Antibody Fv variants against archaeal SRP19

The target is the archaeal signal recognition particle 19 kDa protein.

Target sequence: MRKRTPFLIFWPQYFDAKRTRSEGRRLPENLAIEKVTIKDLAIAAKSLGYQIQIESSLKYPKSWWEESGRVLINTKGKKKSKVLKEIAKEIRKTRGKS

Starting Fv, numbered sequentially along each chain: VH: QVQLVQSGAEVKKPGASVKVSCKAFGYNFLDRFVHWVRQAPGQGLEWVGWIHPEWGVIRYAQKFQGRVTMTRDTSISTAYMELSRLRSDDTAVYYCARNLLTPEGEYLDYWGQGTMVTVSS VL: DIQMTQSPSSVSASVGDRVTIACQASQSIYTDLNWYQQRPGKAPQLLIYKATSLYSGVPSRFSGSGSGTDFTLTINSLQPEDFATYYCQQDGIVPYTFGGGTKLEIK

Structure prediction before any mutation:
């Protein structure tokens, strides 16, 4: 039986300051971050208290030539855009002044 | 190889504080969450919280919020747990444990030897 | 908080027996469940993670099953070293919580 999952898919490319929105960025440029790794994404989501799953071998469709992986996040009904911004803020906080 | 070595047993009076240390060996201390779990005599295991050494991010179980502080010193690969306003029901063995987060799962694979904290008048 | 209920609280068995231990979560934790063995006076040791995955170095007589709210640890052909206390633990939702433990004793 396939399990019902409330997890939403988050890709590192969503956060990438070096991409345009057509290249897969989903954050406003002023909130975007350089070189977000799947590890950064996973730790930030855990830090915020989210339940996660990691899928490290999957490729993002808009950059199929890259090995990026993705993180599934149980957002508990929050909007994906809100969770994206929370995660970006958390990553920026840990990187400090960059 | 991987090892977590904790500070020695402590005896405290009610109202005091205790700070337990957990020194990591054999892996990159910055890469893994450190969890704290306690066990009262003859009882089960109770999760207290975790800290990520590199990020400095912390989560506590709500029953300890306001009494527990988790810190670390990355220069000596050591995590700390401080519990204040001790009461007799805080008497327990306190364990630190390393969290391993992988695509296949998350788990506490290496544990310290435990630190007995006794709170008595 | 997610309550983890283990049953039985103790079981008496003989070497060579098959034992099952149940763990129930108060709400779905999907497969975010671990099993630990604790011998008297020792720290817990990981047996099973992600409900079904055998940790490195753990004998194959240990197996885990289940998902959602109902989970089982099975020990086939008990050995003398298996007489210990067993804990389930969920690690999906903070605060992480443990079951009350199951003490496995020699008959």
């Amino acid at each position: 039986m396939r399990k019902r999952t409330p997890f939403l898919i988050f890709w590192p490319q969503y956060f990438d300051a070096k991409r345009t929105r057509s290249e897969g960025r989903r954050l406003p440029e002023n909130l975007a971050i350089e070189k977000v790794t799947i590890k950064d994404l996973a730790i930030a989501a855990k830090s915020l208290g989210y339940q996660i799953q990691i899928e490290s071998s999957l490729k993002y469709p808009k950059s199929w030539w890259e090995e990026s992986g993705r993180v599934l996040i149980n957002t508990k009904g929050k909007k994906k855009s809100k969770v994206l911004k929370e995660i970006a803020k958390e990553i920026r906080k840990t990187r400090g002044k960059s | 190889q991987v090892q977590l070595v904790q500070s020695g047993a402590e005896v405290k009076k009610p109202g005091a504080s205790v700070k337990v240390s957990c020194k990591a060996f054999g892996y990159n201390f910055l890469d893994r969450f450190v969890h704290w779990v306690r066990q009262a005599p003859g009882q089960g295991l109770e999760w207290v919280g975790w800290i990520h050494p590199e990020w400095g991010v912390i989560r506590y179980a709500q029953k300890f919020q306001g009494r527990v502080t988790m810190t670390r010193d990355t220069s000596i690969s050591t995590a700390y747990m401080e519990l204040s306003r001790l009461r007799s029901d805080d008497t327990a063995v306190y364990y630190c444990a390393r969290n391993l987060l992988t695509p296949e799962g998350e788990y506490l694979d290496y544990w310290g030897q435990g630190t007995m904290v006794t709170v008595s008048s | 908080d997610i309550q983890m209920t283990q049953s039985p609280s103790s079981v008496s068995a003989s070497v060579g027996d098959r034992v099952t231990i149940a763990c129930q979560a108060s709400q779905s934790i999907y497969t975010d469940l671990n099993w630990y063995q604790q011998r008297p006076g020792k720290a817990p040791q990981l047996l099973i993670y992600k409900a079904t995955s055998l940790y490195s170095g753990v004998p194959s007589r240990f197996s885990g099953s289940g998902s959602g709210t109902d989970f089982t640890l099975t020990i086939n052909s008990l050995q003398p070293e298996d007489f210990a206390t067993y804990y389930c633990q969920q690690d999906g939702i903070v605060p992480y919580t443990f079951g009350g433990g199951t003490k496995l004793e020699i008959k």

All structures and binding outcomes here are computational estimates, and none has been measured.

Trial 1. VH V57N, in CDR-H2, underperforms the starting design in silico. VH Val57 rests against target Ser47, whereas the asparagine variant cannot be placed reliably on the target. A small nonpolar side chain may suit this helix surface better than an amide.

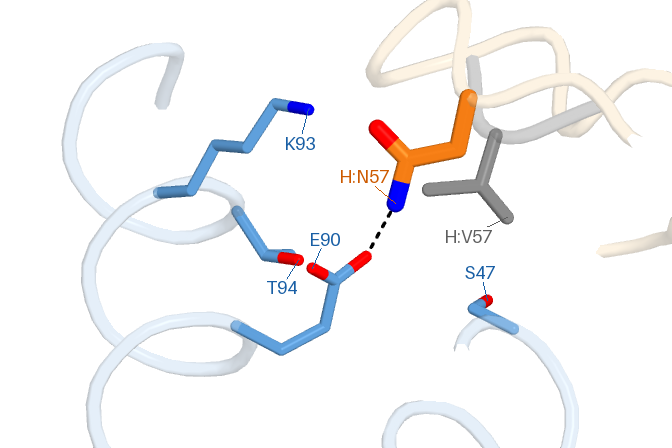
VH V57N near target Ser47 and Thr94, with the old side chain gray, the new one orange and target residues blue. Here and below, any dashes link polar atoms that lie close in one sampled model; the description keeps to bonds found in a majority of the models.

Trial 2. VH F33V in CDR-H1 and VL I29V in CDR-L1 are together strongly disfavored by the calculation. VH Phe33 lies against target Lys46, while VL Ile29 only grazes target Gln51. The variant has no dependable binding geometry. Losing the aromatic ring is a plausible cause, but this trial does not separate the substitutions.

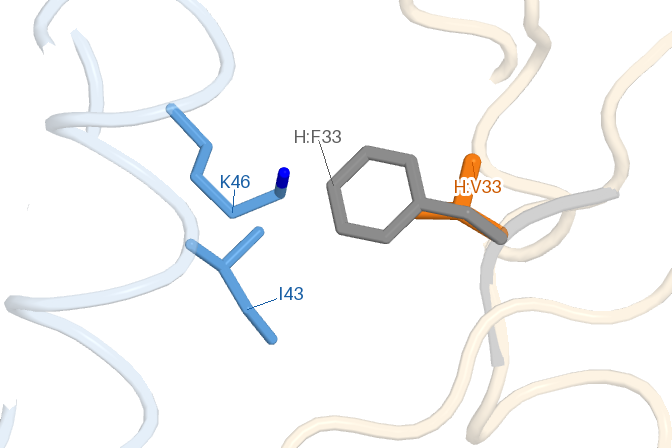
VH F33V overlaid on the earlier design's pose, beside target Ile43 and Lys46.

Trial 3. With VH E106Y, in CDR-H3, computed binding goes down sharply. VH Glu106 forms a salt bridge with target Lys46, and the tyrosine variant yields no convincing complex. The lost charge, the bulky phenol or both could be responsible.

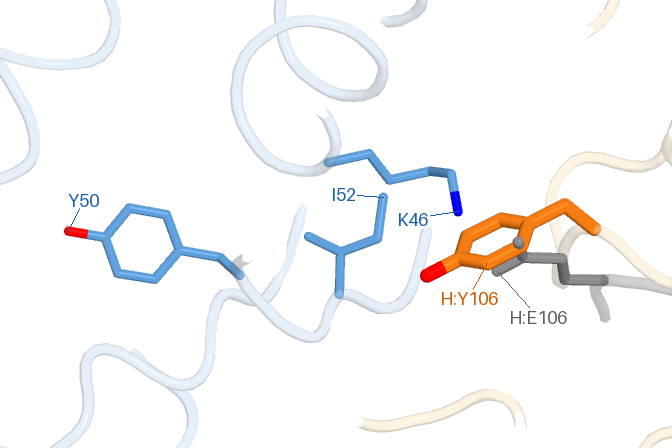
VH E106Y overlaid on the earlier design's pose, with target Lys46, Tyr50 and Ile52.

Trial 4. VL V94P, in CDR-L3, is predicted to be beneficial and becomes the running best. VL Val94 has no persistent target contact, but proline settles against target Gly49. The VL Ile29 contact with target Gln51 becomes a backbone hydrogen bond, while VH Trp55 loses contact with target Ile91. Glycine leaves room for a close approach, and proline may use that space while stiffening the binder loop.

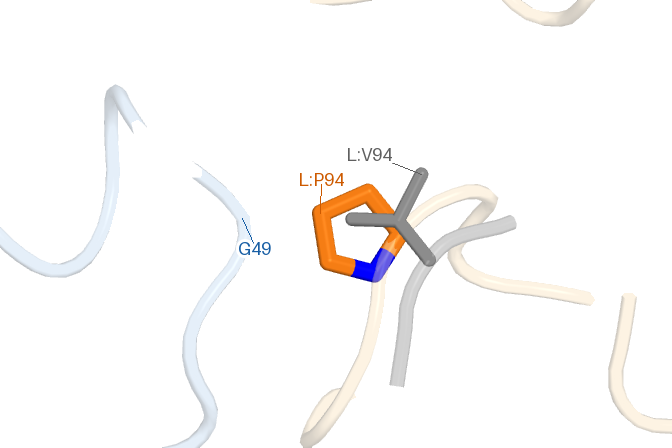
VL V94P beside target Gly49.

Trial 5. VL Y96D, in CDR-L3, makes the design far less likely to bind, by the model. VL Tyr96 hydrogen-bonds to target Lys46, and with aspartate the placement of the Fv becomes uncertain. Although its charge complements lysine, aspartate may be too short to reach it and may leave a cavity where the ring sits.

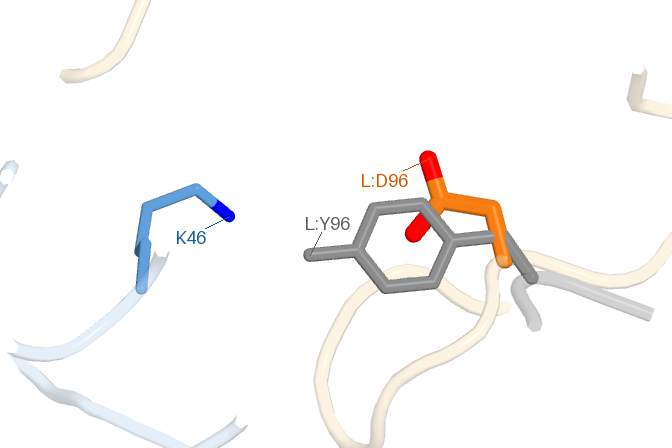
VL Y96D beside target Lys46.

Trial 6. VH V57N paired with VH P103R, in CDR-H3, underperforms the running best in silico. VH Asn57 replaces valine's packing on target Ser47 with hydrogen bonds to Ser47 and Thr94, and also touches target Ile43. VH Arg103 retains proline's contact with target Ile54 but not with Ser56. Amid other shifts, VH Trp55 leaves target Ile43, VH Leu101 leaves target Lys46, and the VL Ile29 backbone bond disappears. The new polar contacts apparently do not repay these losses, though neither substitution can be blamed alone.

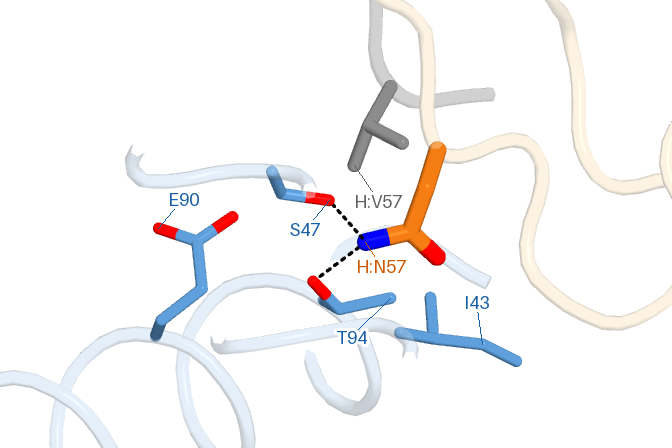
VH V57N among target Ile43, Ser47, Glu90 and Thr94.

Trial 7. VL I29V combined with VL D91T, in CDR-L3, outperforms the running best in silico, and both substitutions are carried forward. VL Val29 keeps the backbone hydrogen bond to target Gln51. VL Asp91 makes only marginal contact with target Lys46, and threonine makes no lasting contact at all. Elsewhere, VH Pro103 gains target Trp64 and VL Ile93 loses target Gln51. These contacts do not clearly explain the gain; removing a poorly paired charge may lower the cost of burying the loop.

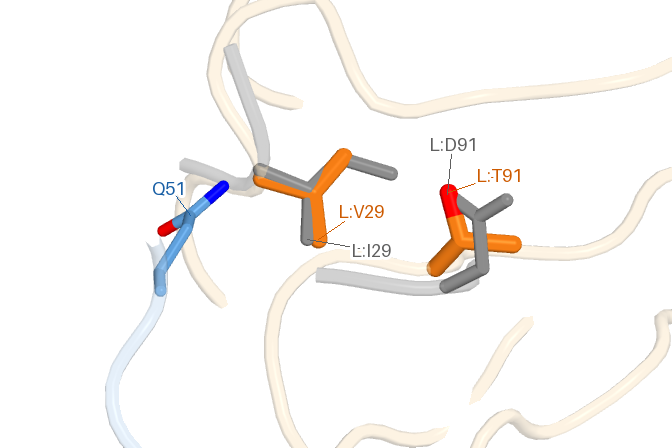
VL I29V and VL D91T, with target Gln51.

Trial 8. The calculation disfavors VH L101I, in CDR-H3. Leucine spans target Lys46 and Ile54, while isoleucine reaches only Lys46. The two side chains are the same size, so shape probably matters: branching nearer the backbone seems to cost the contact with the target strand.

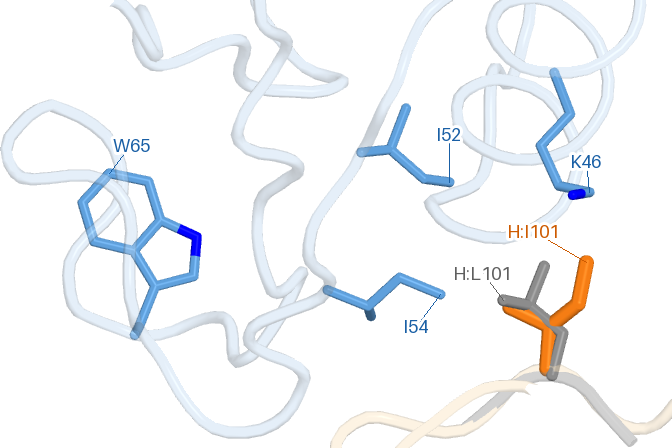
VH L101I with target Lys46, Ile52, Ile54 and Trp65.

Trial 9. VH P103A together with VL K50D, in CDR-L2, is predicted to be deleterious. VH Pro103 sits against target Ile54 and Trp64, whereas alanine merely brushes target Gln53 and Ile54. VL Lys50 has a faint contact with target Gln53 that aspartate does not maintain. Reduced nonpolar packing is a reasonable explanation, but the charge reversal may also contribute.

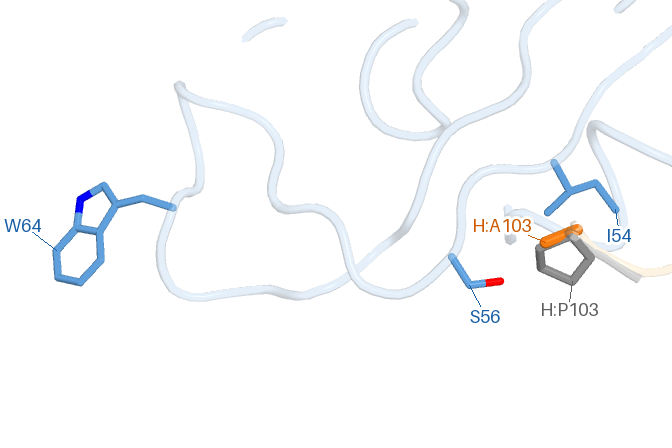
VH P103A with target Ile54, Ser56 and Trp64.

Trial 10. When VH V57P and VH L101V are made together, computed binding goes down steeply. In the running best, VH Val57 meets target Ser47 and VH Leu101 meets target Lys46 and Ile54. The variant has no trustworthy bound structure. Proline could distort CDR-H2 and valine could be too short in CDR-H3, but their effects are not separated.

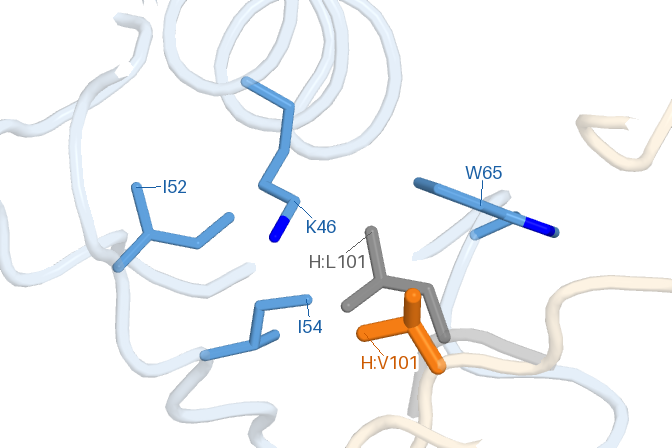
VH L101V overlaid on the earlier design's pose, near target Lys46, Ile52 and Ile54.

Trial 11. VH F33E with VL Q27Y, in CDR-L1, is less likely to bind than the running best, by the model. VH Glu33 exchanges ring packing on target Lys46 for a salt bridge, and neither residue at VL position 27 engages the target steadily. VH Trp55 loses target Asp40 and Ala44, while VH Val57 shifts from target Ser47 to Ile43 and Thr94. The added charge pair seems not to offset the altered packing along the helix, although the VL substitution cannot be ruled out.

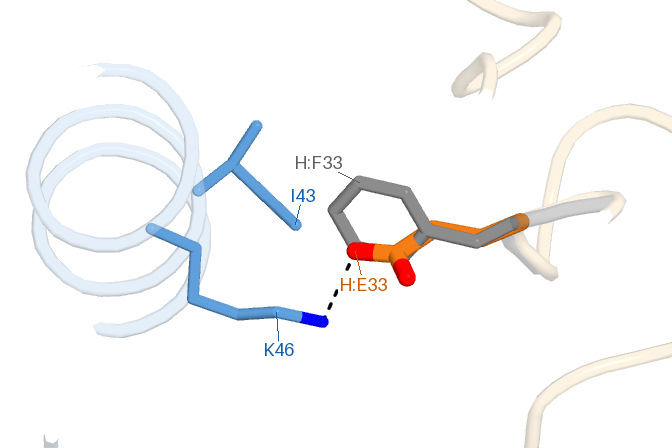
VH F33E beside target Ile43 and Lys46.

Trial 12. VH N99F, in CDR-H3, is favored by the calculation and joins the running best. Asparagine has no stable target contact, whereas phenylalanine lies against target Lys46. VH Leu101 gains target Ala42 and Ile52, and VL Thr91 gains a backbone hydrogen bond with Lys46. In exchange, VH Trp50 and VL Tyr96 lose their contacts with that lysine, and VH Glu54 loses a salt bridge to target Lys39. The ring probably fills space beside the lysine's hydrocarbon stem and helps seat the loop.

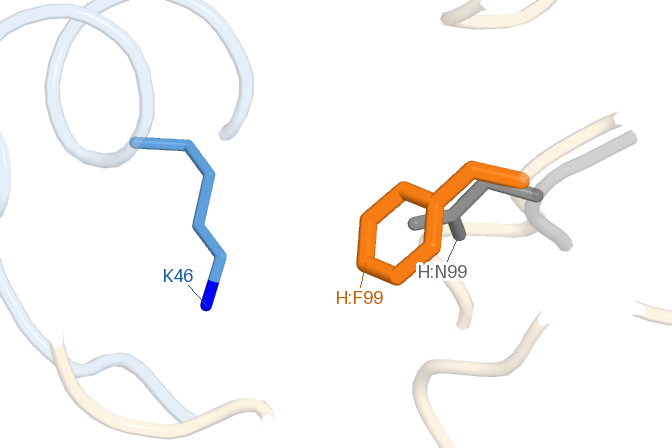
VH N99F beside target Lys46.

Trial 13. VH L101F underperforms in silico. Phenylalanine keeps leucine's contacts with target Ala42, Ile52 and Ile54 and adds Ile43 and Trp65, but gives up Lys46. VH Trp50 and VL Tyr96 regain that lysine. The contacts alone do not account for the decline, though leucine may simply fit better between helix and strand.

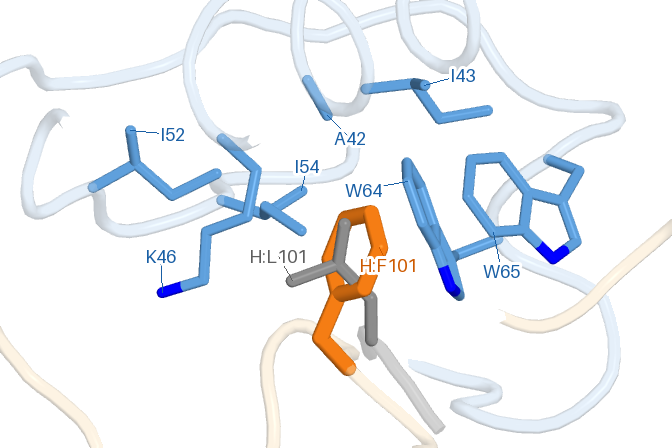
VH L101F among target Ala42, Ile43, Lys46, Ile52, Ile54 and Trp65.

Trial 14. VH E106F is predicted to be neutral, so the running best keeps glutamate. The salt bridge to target Lys46 gives way to packing against target Lys46, Ile52 and Ile54. VL Gly92 gains a backbone hydrogen bond with the lysine and VL Ile93 regains target Gln51, while VH Leu101 loses Ile52. These gains appear to balance the missing charge. Tyrosine's much poorer result in trial 3 may therefore reflect its hydroxyl or the earlier sequence background.

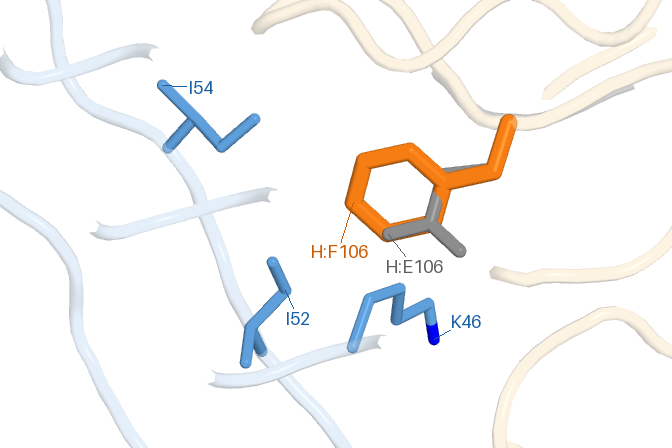
VH E106F with target Lys46, Ile52 and Ile54.

Trial 15. VH E106L plus VL Y30F, in CDR-L1, leaves computed binding about level, and neither is kept. VH Leu106 replaces the salt bridge with nonpolar contact to target Lys46. VL Phe30 holds tyrosine's contacts with target Pro6 and Phe7 and adds Gln51. The surrounding shifts of trial 14 recur, and VL Tyr96 now leans on the lysine. Both the charge and the hydroxyl look dispensable here, unless opposing effects cancel.

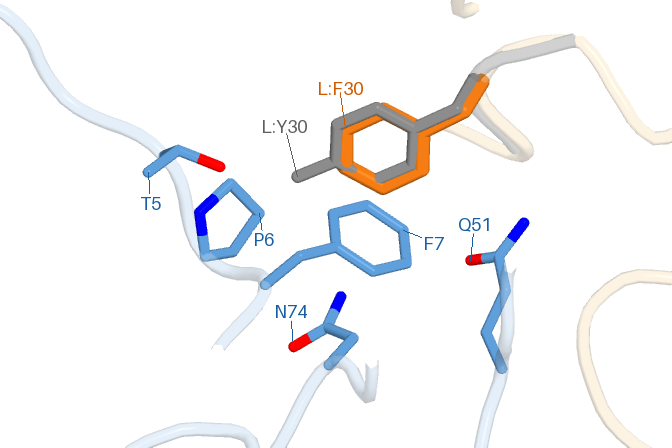
VL Y30F with target Pro6, Phe7 and Gln51.

Trial 16. VH F99P is predicted to be strongly deleterious. VH Phe99 covers part of target Lys46, and the proline variant finds no well-defined position on the target. Proline removes the aromatic surface and restricts the backbone, which may misshape CDR-H3.

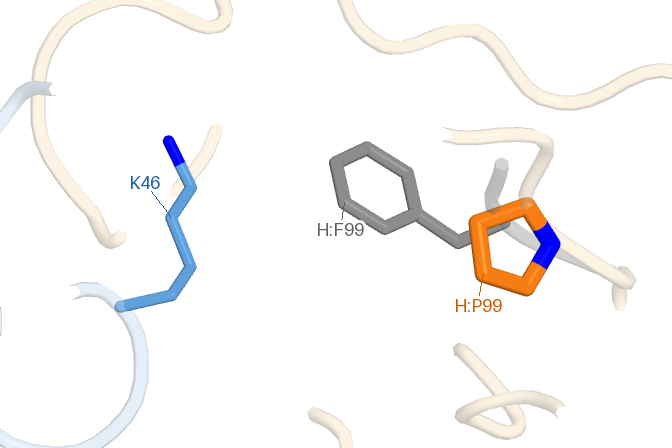
VH F99P overlaid on the earlier design's pose, beside target Lys46.

Trial 17. VL V29I is neither favored nor disfavored by the calculation, and valine stays. Both residues make the backbone hydrogen bond to target Gln51, which need not depend on an extra methyl group. This points to VL D91T as the likelier source of the gain in trial 7, and to VH F33V for the loss in trial 2, though the backgrounds differ.

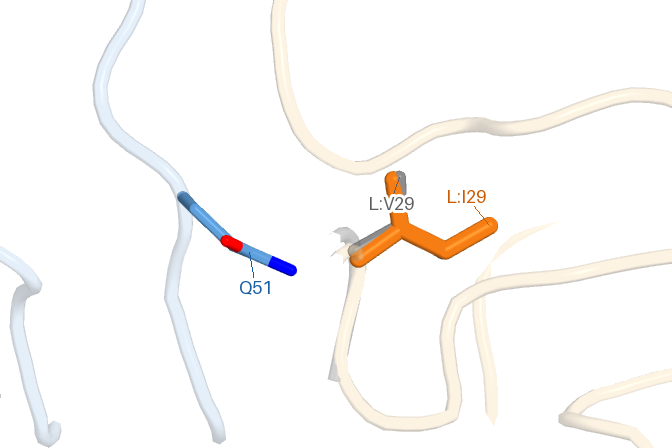
VL V29I beside target Gln51.

The overall best design is that of trial 12, carrying VH N99F with VL I29V, D91T and V94P. It far outperforms the starting design in silico, and its interface is predicted with confidence.

Final Fv: VH: QVQLVQSGAEVKKPGASVKVSCKAFGYNFLDRFVHWVRQAPGQGLEWVGWIHPEWGVIRYAQKFQGRVTMTRDTSISTAYMELSRLRSDDTAVYYCARFLLTPEGEYLDYWGQGTMVTVSS VL: DIQMTQSPSSVSASVGDRVTIACQASQSVYTDLNWYQQRPGKAPQLLIYKATSLYSGVPSRFSGSGSGTDFTLTINSLQPEDFATYYCQQTGIPPYTFGGGTKLEIK

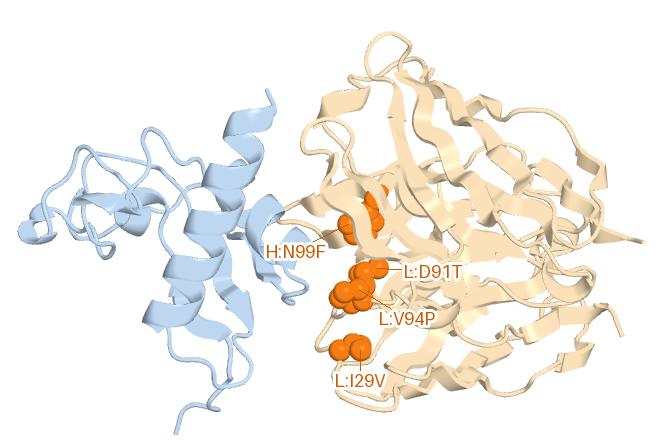
The whole final complex, with the target pale blue, the binder pale orange and the side chains that differ from the start as orange spheres.

The predictions favor a binder that surrounds target Lys46 with both nonpolar and polar partners. VH Phe99 and Leu101 pack against it, VH Glu106 supplies a salt bridge, and VL Thr91 makes a backbone hydrogen bond. In the final background, VH position 106 also accepts phenylalanine, or leucine alongside VL Y30F. More acid near this lysine is not automatically helpful: variants with VH Glu33 or VL Asp96 are disfavored, and the one removing VL Asp91 is favored.

Along the same target helix, the preferred design uses aromatic VH Phe33, Trp50, His52 and Trp55 around target Ile43 and Ser47, a small nonpolar VH Val57, and acidic VH Asp31 against target Lys39. On the neighboring strand, the model prefers leucine at VH position 101 over isoleucine or phenylalanine, with VH Pro103 against target Ile54. VL contributes Pro94 against target Gly49, an aromatic ring at position 30 against target Pro6 and Phe7, and hydrogen bonds from Val29 and Asp32 to target Gln51 and from Lys50 to target Gln53.

The calculations argue against asparagine at VH position 57, proline at VH position 99 and aspartate at VL position 96. Less directly, the paired substitutions caution against shrinking VH Phe33, Leu101 or Pro103, or placing proline at VH position 57. Overall, the predictions favor well-shaped packing beside target Lys46 and Gly49 over simply adding bulk, charge or hydrogen bonds.